The binder, a nanobody, covers a surface of a DUF2262 domain-containing protein from Burkholderiales that is made of a short helix, a neighboring strand, a tryptophan-bearing loop and the end of the chain. Every structure and binding effect here is a computed prediction, and none should be taken as a laboratory measurement.

Target sequence: MDHPVLGRLEPDPQISGELAGSVTLNGATIELRIEPGEDTLEATLASASHAVTSLADLDARCRALAAAEFLGSYNSDWRFGARDQADGTTETFEKPLLDAAGFAAALQPVALDVRGARSLGLSYGDGDMFWGHWVRVGSFDGPGFEDTHVSLEG

Starting design: QVQLVESGGGLVQAGASLRLSCAASGSISDDDDYVMGWYRQAPGKQRELVAAIRDAKRERNYADSVKGRFTISRDRAKNMVYLQMNSLKPEDTAVYYCNFYLVLEPGGEESWGQGTQVTVSS

Predicted structure:
Amino acid sequence: MDHPVLGRLEPDPQISGELAGSVTLNGATIELRIEPGEDTLEATLASASHAVTSLADLDARCRALAAAEFLGSYNSDWRFGARDQADGTTETFEKPLLDAAGFAAALQPVALDVRGARSLGLSYGDGDMFWGHWVRVGSFDGPGFEDTHVSLEG
Amino acid sequence: QVQLVESGGGLVQAGASLRLSCAASGSISDDDDYVMGWYRQAPGKQRELVAAIRDAKRERNYADSVKGRFTISRDRAKNMVYLQMNSLKPEDTAVYYCNFYLVLEPGGEESWGQGTQVTVSS
Repeated sequence: MDHPVLGRLEPDPQISGELAGSVTLNGATIELRIEPGEDTLEATLASASHAVTSLADLDARCRALAAAEFLGSYNSDWRFGARDQADGTTETFEKPLLDAAGFAAALQPVALDVRGARSLGLSYGDGDMFWGHWVRVGSFDGPGFEDTHVSLEG
Repeated sequence: QVQLVESGGGLVQAGASLRLSCAASGSISDDDDYVMGWYRQAPGKQRELVAAIRDAKRERNYADSVKGRFTISRDRAKNMVYLQMNSLKPEDTAVYYCNFYLVLEPGGEESWGQGTQVTVSS
């Protein structure tokens, strides 16, 4: 289908009931996933349209929420490591100490998902901060993002 | 899917040692980039990282609170991961969970064990 705000939407070849598309965020193309679930398609598309219309602002807020949740543990725990060498020795390493702005900039947006009228999220590649986890910032109250959840996903 | 079974928990006095074991079974390819690790959760607190090992890179990571006291190790032949816990403190009291995830899969699933209780009395 063609949507005036969301563009071309097609059935997902792998996930029944899901529509797939793409959107532009700061000059980059990311995936768009739409699943009405128990809501109407019209209500789901309205939620998606609101999110896409203000996607740059939503992205900035999501990056800030991710930093609020995970910057501390990145700086204290995840950035450190040790690597075993072929000769039997061990080399320690530290990834850069980050501030909130550096953390936010390291996230690599990959997808916007919209599930029904009230649930949506942005997913980010972790910028090598969390050992290959993805960072997802979700909302349970639509694009208002007043009821949010931030998680590391594997 | 990968299944994980923890063992080795128990009740010990402060200053003692314990060794936790995690047996992994299921479809694990030597070519996969995966992480195995230990997390813990004390009552009323959120689950927190303890230690992780990224097998393909031979890298290990530790939470600051356990550095120098805990050691993670891997036995590939037996599909085991271990946590050696030395100089245990009452603050280490928690349920310890083994974890597995693939690095390569966008939205890939994690596997968790059932947990093993560690209780450290003063």

Residues are numbered sequentially along each chain, without an antibody numbering scheme. At the outset, the binder's CDR2 runs along the target's Phe80 to Asp84 strand and touches Trp131. Its framework meets the target's Asp77 and Trp78, while CDR3 reaches the Trp131 to His133 loop and the terminal Gly154.

## Round 1: positions 55 and 56

Problem: Could D55E with A56K boost the binder's predicted affinity?

Solution: No, predicted binding stays about level. Neither CDR2 position keeps steady contact with the target before or after, so the longer, charged side chains seem to have nothing to engage. The binder's Leu104 gains a backbone hydrogen bond to target Gly132, without evident benefit. The starting design stays.

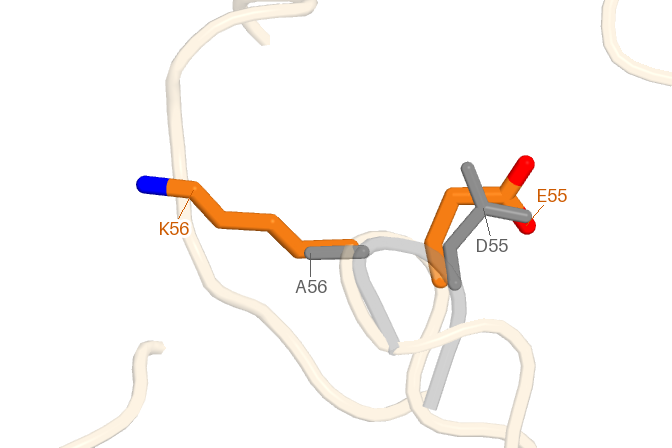
D55E and A56K, with no target residue near enough to draw; close-ups show old side chains in gray, new ones in orange and target residues in blue. Each close-up shows one of several predicted models, with close polar atoms joined by dashes; a bond that most other predictions lack is treated as absent in the text.

## Round 2: positions 58 and 102

Problem: Does the R58M, L102V variant gain or lose predicted affinity?

Solution: Neither, to any clear degree. In CDR2, Met58 keeps Arg58's backbone hydrogen bond to target Asp84, a bond that needs no particular side chain, and also rests against that residue. In CDR3, Val102 gives up only a faint touch on target Gly154. Neither edit is kept.

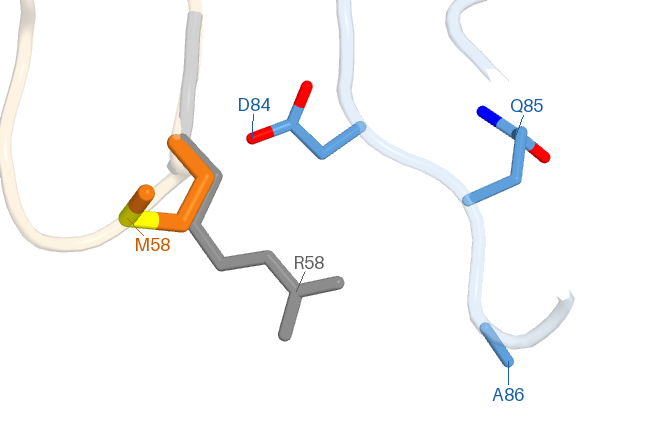
R58M beside target Asp84, Gln85 and Ala86.

## Round 3: positions 35, 60 and 101

Problem: Would V35L, R60Y and Y101L together make a stronger or a weaker candidate?

Solution: Stronger, the prediction says. In CDR1, Leu35 lies against target Trp131, which the shorter valine only grazes. In CDR2, Tyr60 keeps the backbone bond to target Ala82 and trades a salt bridge with Asp84 for a hydrogen bond and close contact. In CDR3, Leu101 gives up tyrosine's hydrogen bonds to target Trp131 and His133 but still touches His133 and Gly154. The binder's Tyr39 also gains contact with target Trp78.

Better nonpolar fit may outweigh the lost polar bonds, though no single edit can be credited. All three carry forward.

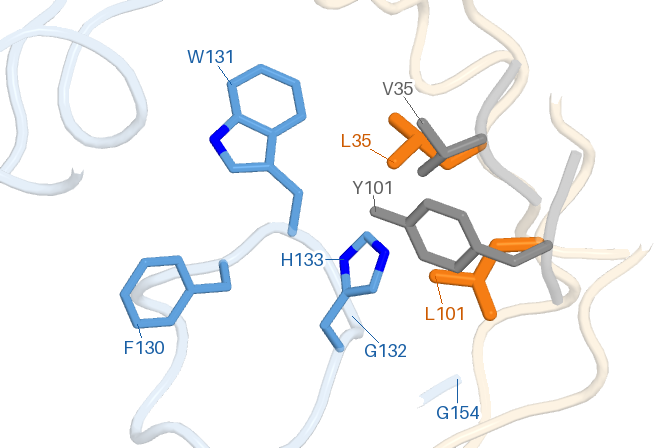
Y101L and V35L with target Phe130, Trp131, Gly132, His133 and Gly154.

## Round 4: positions 59 and 60

Problem: Rank E59R with Y60R against the best design so far: which is predicted to bind more strongly?

Solution: The best design so far, by a wide margin. The variant cannot be placed reliably, so its contacts are unknown. The binder's Glu59 normally forms a salt bridge with target Arg83 and lies against Phe93 and Trp131. Arginine there would confront a like charge, a plausible cause, but Tyr60 is lost too. Both edits are dropped.

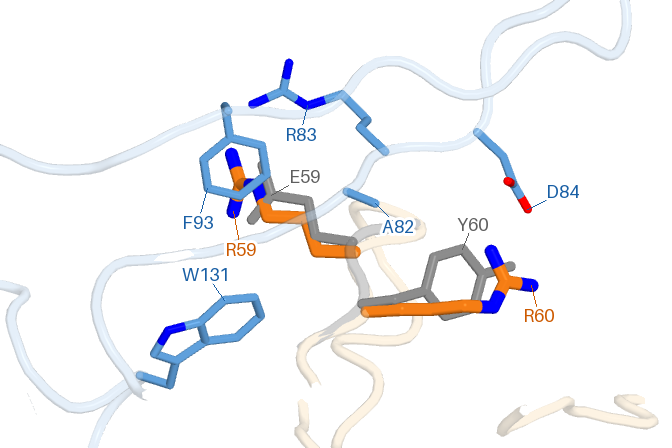
E59R and Y60R, overlaid on the earlier pose, with target Ala82, Arg83, Asp84, Phe93 and Trp131.

## Round 5: positions 35, 60 and 104

Problem: Could L35N, Y60R and L104F raise predicted affinity?

Solution: No, predicted binding falls sharply, and no dependable pose emerges. Asn35 puts a polar group where leucine meets target Trp131, Arg60 removes the ring beside target Asp84, and Phe104 enlarges a CDR3 residue that only skims target Gly132. Any of these could contribute, and none is kept.

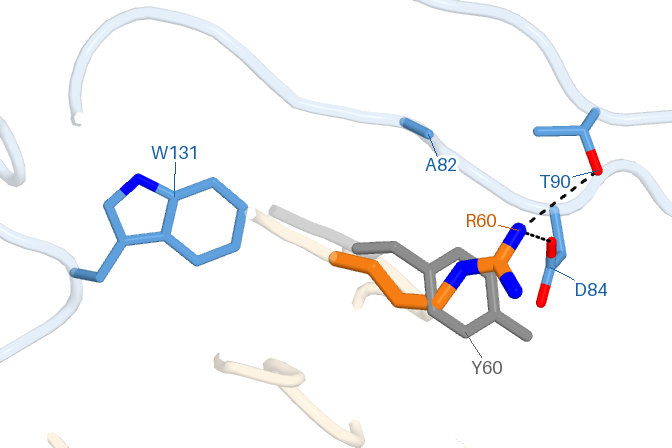
Y60R with target Ala82, Asp84, Thr90 and Trp131.

## Round 6: positions 54 and 110

Problem: Does affinity rise or fall in the model with R54K and E110V?

Solution: It rises in the model. In CDR2, Lys54 leans on target Trp131 as arginine does. In CDR3, Val110 retains contact with target Gly154 and adds Trp134. Removing a negative charge near the target's terminal carboxylate may help, although the edits are not tested separately. The binder's Leu35 and Tyr39 also reach target His133, Tyr39 with a hydrogen bond. Both edits carry forward.

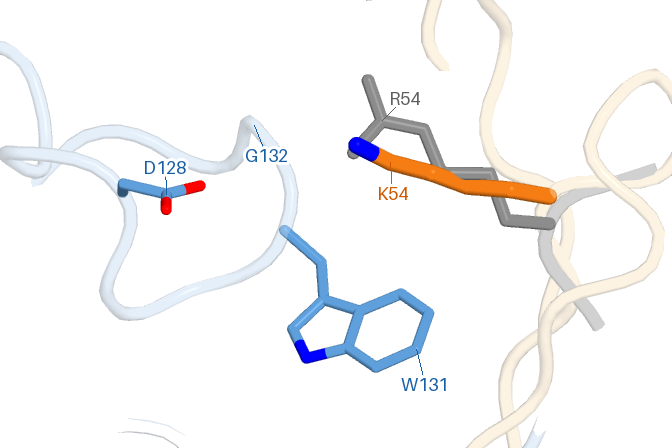
R54K near target Asp128, Trp131 and Gly132.

## Round 7: position 61

Problem: Would N61G make a stronger or a weaker candidate?

Solution: Weaker, by prediction. Asn61 in CDR2 hydrogen bonds to the backbone of target Asp77 and Phe80 and rests on Trp131. Glycine has no side chain for these jobs and only brushes the surface. Other contacts shift, with binder Tyr39 leaving target Trp78 and binder Ala63 meeting it, but the gains apparently cannot replace the amide's bonds. Asn61 stays.

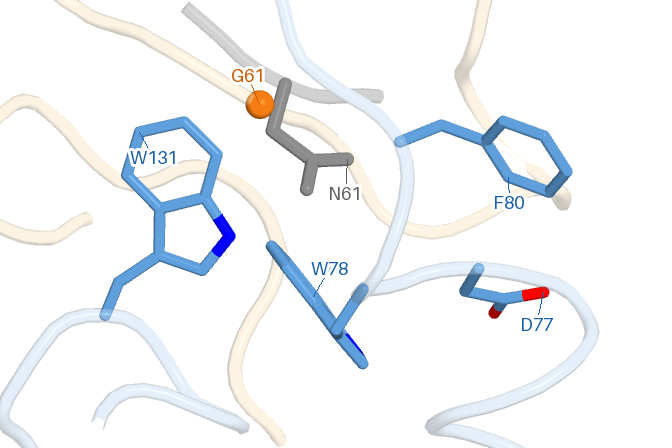
N61G with target Asp77, Trp78, Phe80 and Trp131.

## Round 8: position 107

Problem: Between G107F and the best design so far, which is expected to bind more strongly?

Solution: The variant is predicted to be stronger. Gly107 in CDR3 hardly reaches target Trp134, whereas phenylalanine spreads across the target's Val110, Ala111, Ser123 and Trp134. Covering this largely nonpolar strand surface with a ring likely explains the gain, even though the binder's own Val110 loses touch with Trp134. G107F carries forward.

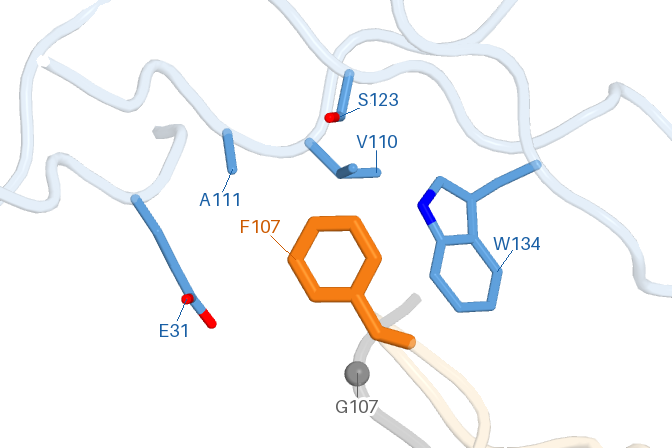
G107F with target Glu31, Val110, Ala111, Ser123 and Trp134.

## Round 9: positions 103 and 107

Problem: Could V103P with F107R strengthen predicted binding?

Solution: No, it is predicted to weaken greatly, and the variant has no trustworthy placement. Arg107 would bring a charge to the patch that phenylalanine covers. Pro103 replaces a valine touching target Gly132 and may constrain CDR3. Either could be responsible, and both are discarded.

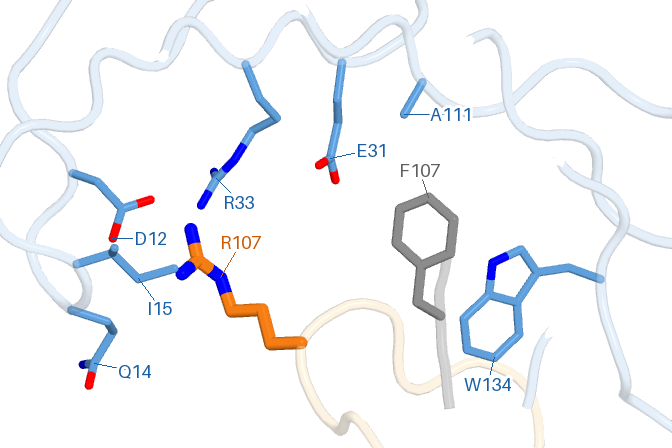
F107R, overlaid on the earlier pose, with target Asp12, Gln14, Ile15, Glu31, Arg33, Ala111 and Trp134.

## Round 10: positions 60, 101 and 110

Problem: Is predicted affinity gained or lost with Y60R, L101Y and V110D?

Solution: Much predicted affinity is lost, and the pose is unresolved. Arg60 and Tyr101 restore starting residues, undoing Tyr60's fit against target Asp84 and Leu101's against Gly132, His133 and Gly154. Asp110 returns a negative charge near the target's terminus. Every variant that reverts to Arg60 has fared badly, but always with other edits, and the starting design does dock with it. Nothing is kept.

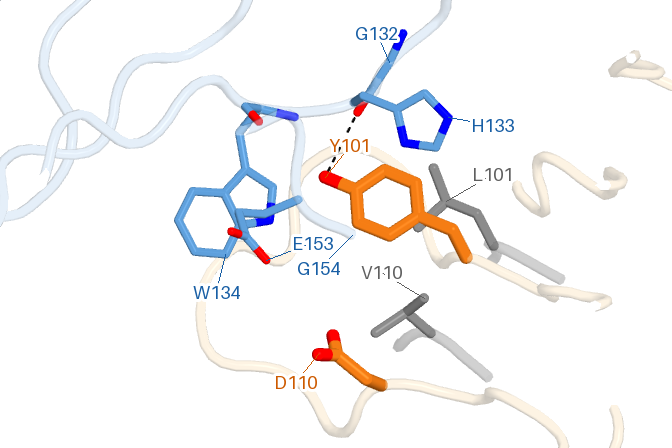
L101Y and V110D with target Gly132, His133, Trp134, Glu153 and Gly154.

## Round 11: position 108

Problem: Is G108M a stronger or a weaker candidate?

Solution: Far weaker in the prediction. Gly108 in CDR3 only grazes target Trp134, while methionine settles against Trp134 and Glu153. However, the binder's Phe107 loses the target's Val110, Ser123 and Trp134 and meets Arg33 instead. The added bulk, or the loss of glycine's flexibility, seems to dislodge a more valuable neighbor. Gly108 stays.

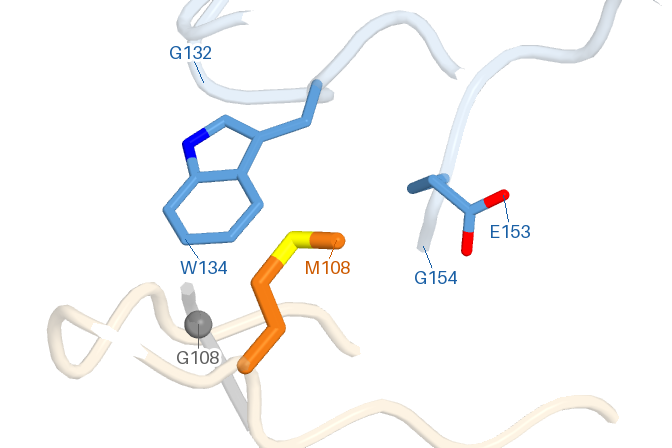
G108M with target Gly132, Trp134, Glu153 and Gly154.

## Round 12: positions 57 and 107

Problem: Rank K57W with F107T against the best design so far: which should bind more strongly?

Solution: The best design so far is predicted to be much stronger, and the variant finds no convincing pose. Threonine is probably too small to cover the target's Trp134 patch, consistent with round 8. Trp57 also adds bulk in CDR2, where lysine scarcely meets target Arg83, so the cause remains uncertain. Both edits are dropped.

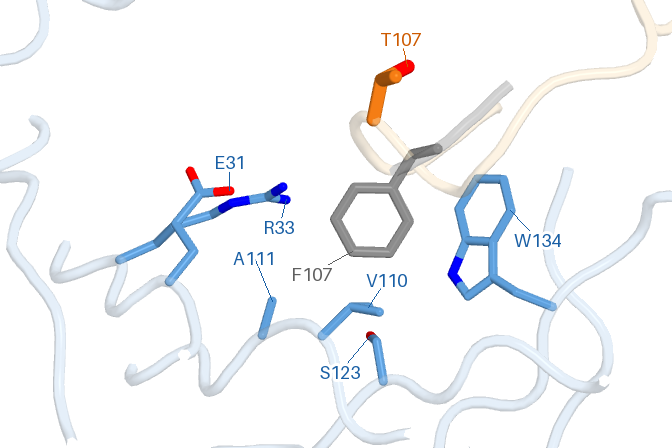
F107T with target Glu31, Arg33, Val110, Ala111, Ser123 and Trp134.

## Round 13: position 103

Problem: Could V103I improve predicted affinity?

Solution: No, computed binding holds roughly steady. Both branched, nonpolar side chains touch target Gly132 from CDR3, and isoleucine's extra carbon finds no new partner. Val103 stays.

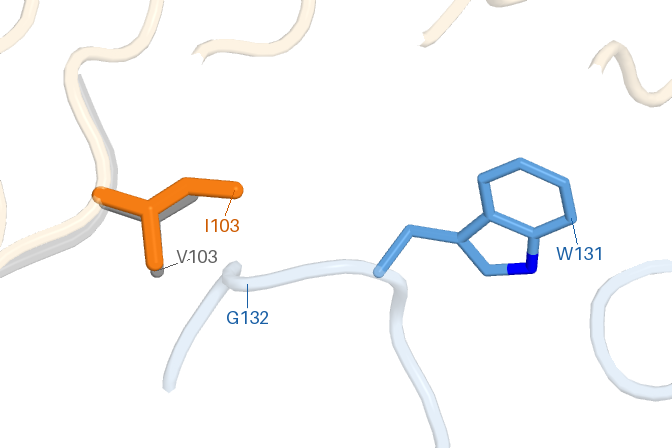
V103I beside target Trp131 and Gly132.

## Round 14: position 54

Problem: Does K54N gain or lose modelled affinity?

Solution: Neither; it is modelled as about equal. The shorter asparagine no longer holds contact with target Trp131, and the binder's Leu35 slips off target His133. These contacts seem dispensable, perhaps because other binder residues still surround that loop. Lys54 stays.

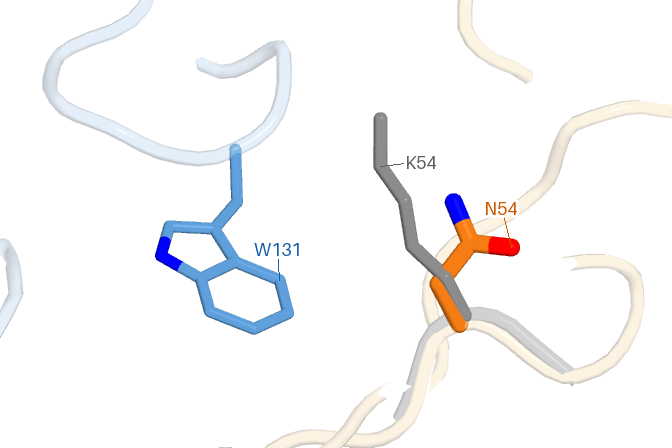
K54N beside target Trp131.

## Round 15: positions 54, 101 and 103

Problem: Would K54I, L101T and V103H make a stronger or a weaker candidate?

Solution: Much weaker, as predicted, with no reliable pose. Thr101 and His103 put more polar groups where leucine and valine meet the target's Gly132 region, and Ile54 adds branching beside target Trp131. Position 54's tolerance of asparagine casts suspicion on the CDR3 edits, without clearing isoleucine. None is kept.

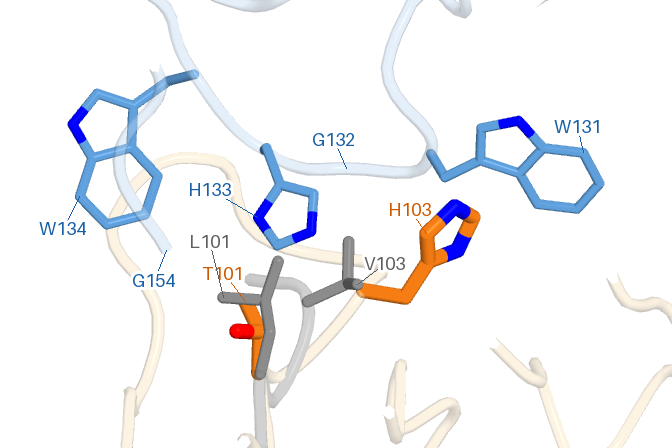
L101T and V103H with target Trp131, Gly132, His133, Trp134 and Gly154.

## What the predictions favor

The overall best design comes from round 8 and carries V35L, R54K, R60Y, Y101L, G107F and E110V. It is predicted to bind far better than the start, with moderate confidence in the modelled interface.

Final design: QVQLVESGGGLVQAGASLRLSCAASGSISDDDDYLMGWYRQAPGKQRELVAAIKDAKREYNYADSVKGRFTISRDRAKNMVYLQMNSLKPEDTAVYYCNFLLVLEPFGEVSWGQGTQVTVSS

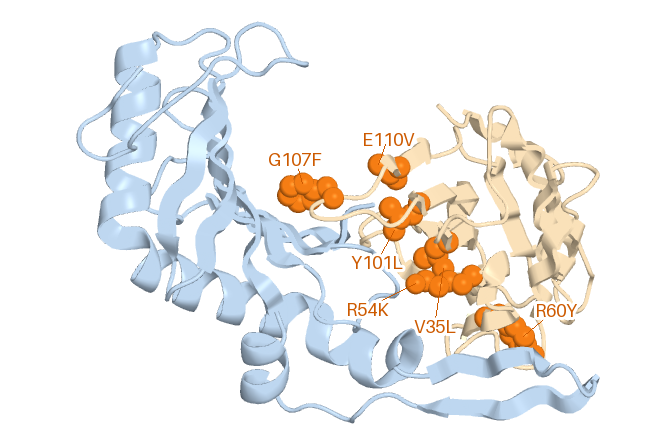
The final complex, with the target pale blue, the binder pale orange and side chains that differ from the start as orange spheres.

Single edits give the clearest guidance. The predictions favor an aromatic ring at binder position 107 over the target's Trp134 patch, glycine beside it at 108, and asparagine at 61 to bond with the backbone of target Asp77 and Phe80.

Grouped edits suggest, less firmly, keeping binder Glu59 opposite target Arg83, Tyr60 against target Asp84, and aliphatic residues at binder positions 35, 101, 103 and 110 around the target's Trp131 loop and terminus. Binder positions 54, 55, 56, 58 and 102 tolerate some change.

The predictions argue against bulk at 108 and against removing the amide at 61. More tentatively, they disfavor arginine at 59 or 60, a small or charged residue at 107, and polar replacements at those aliphatic positions.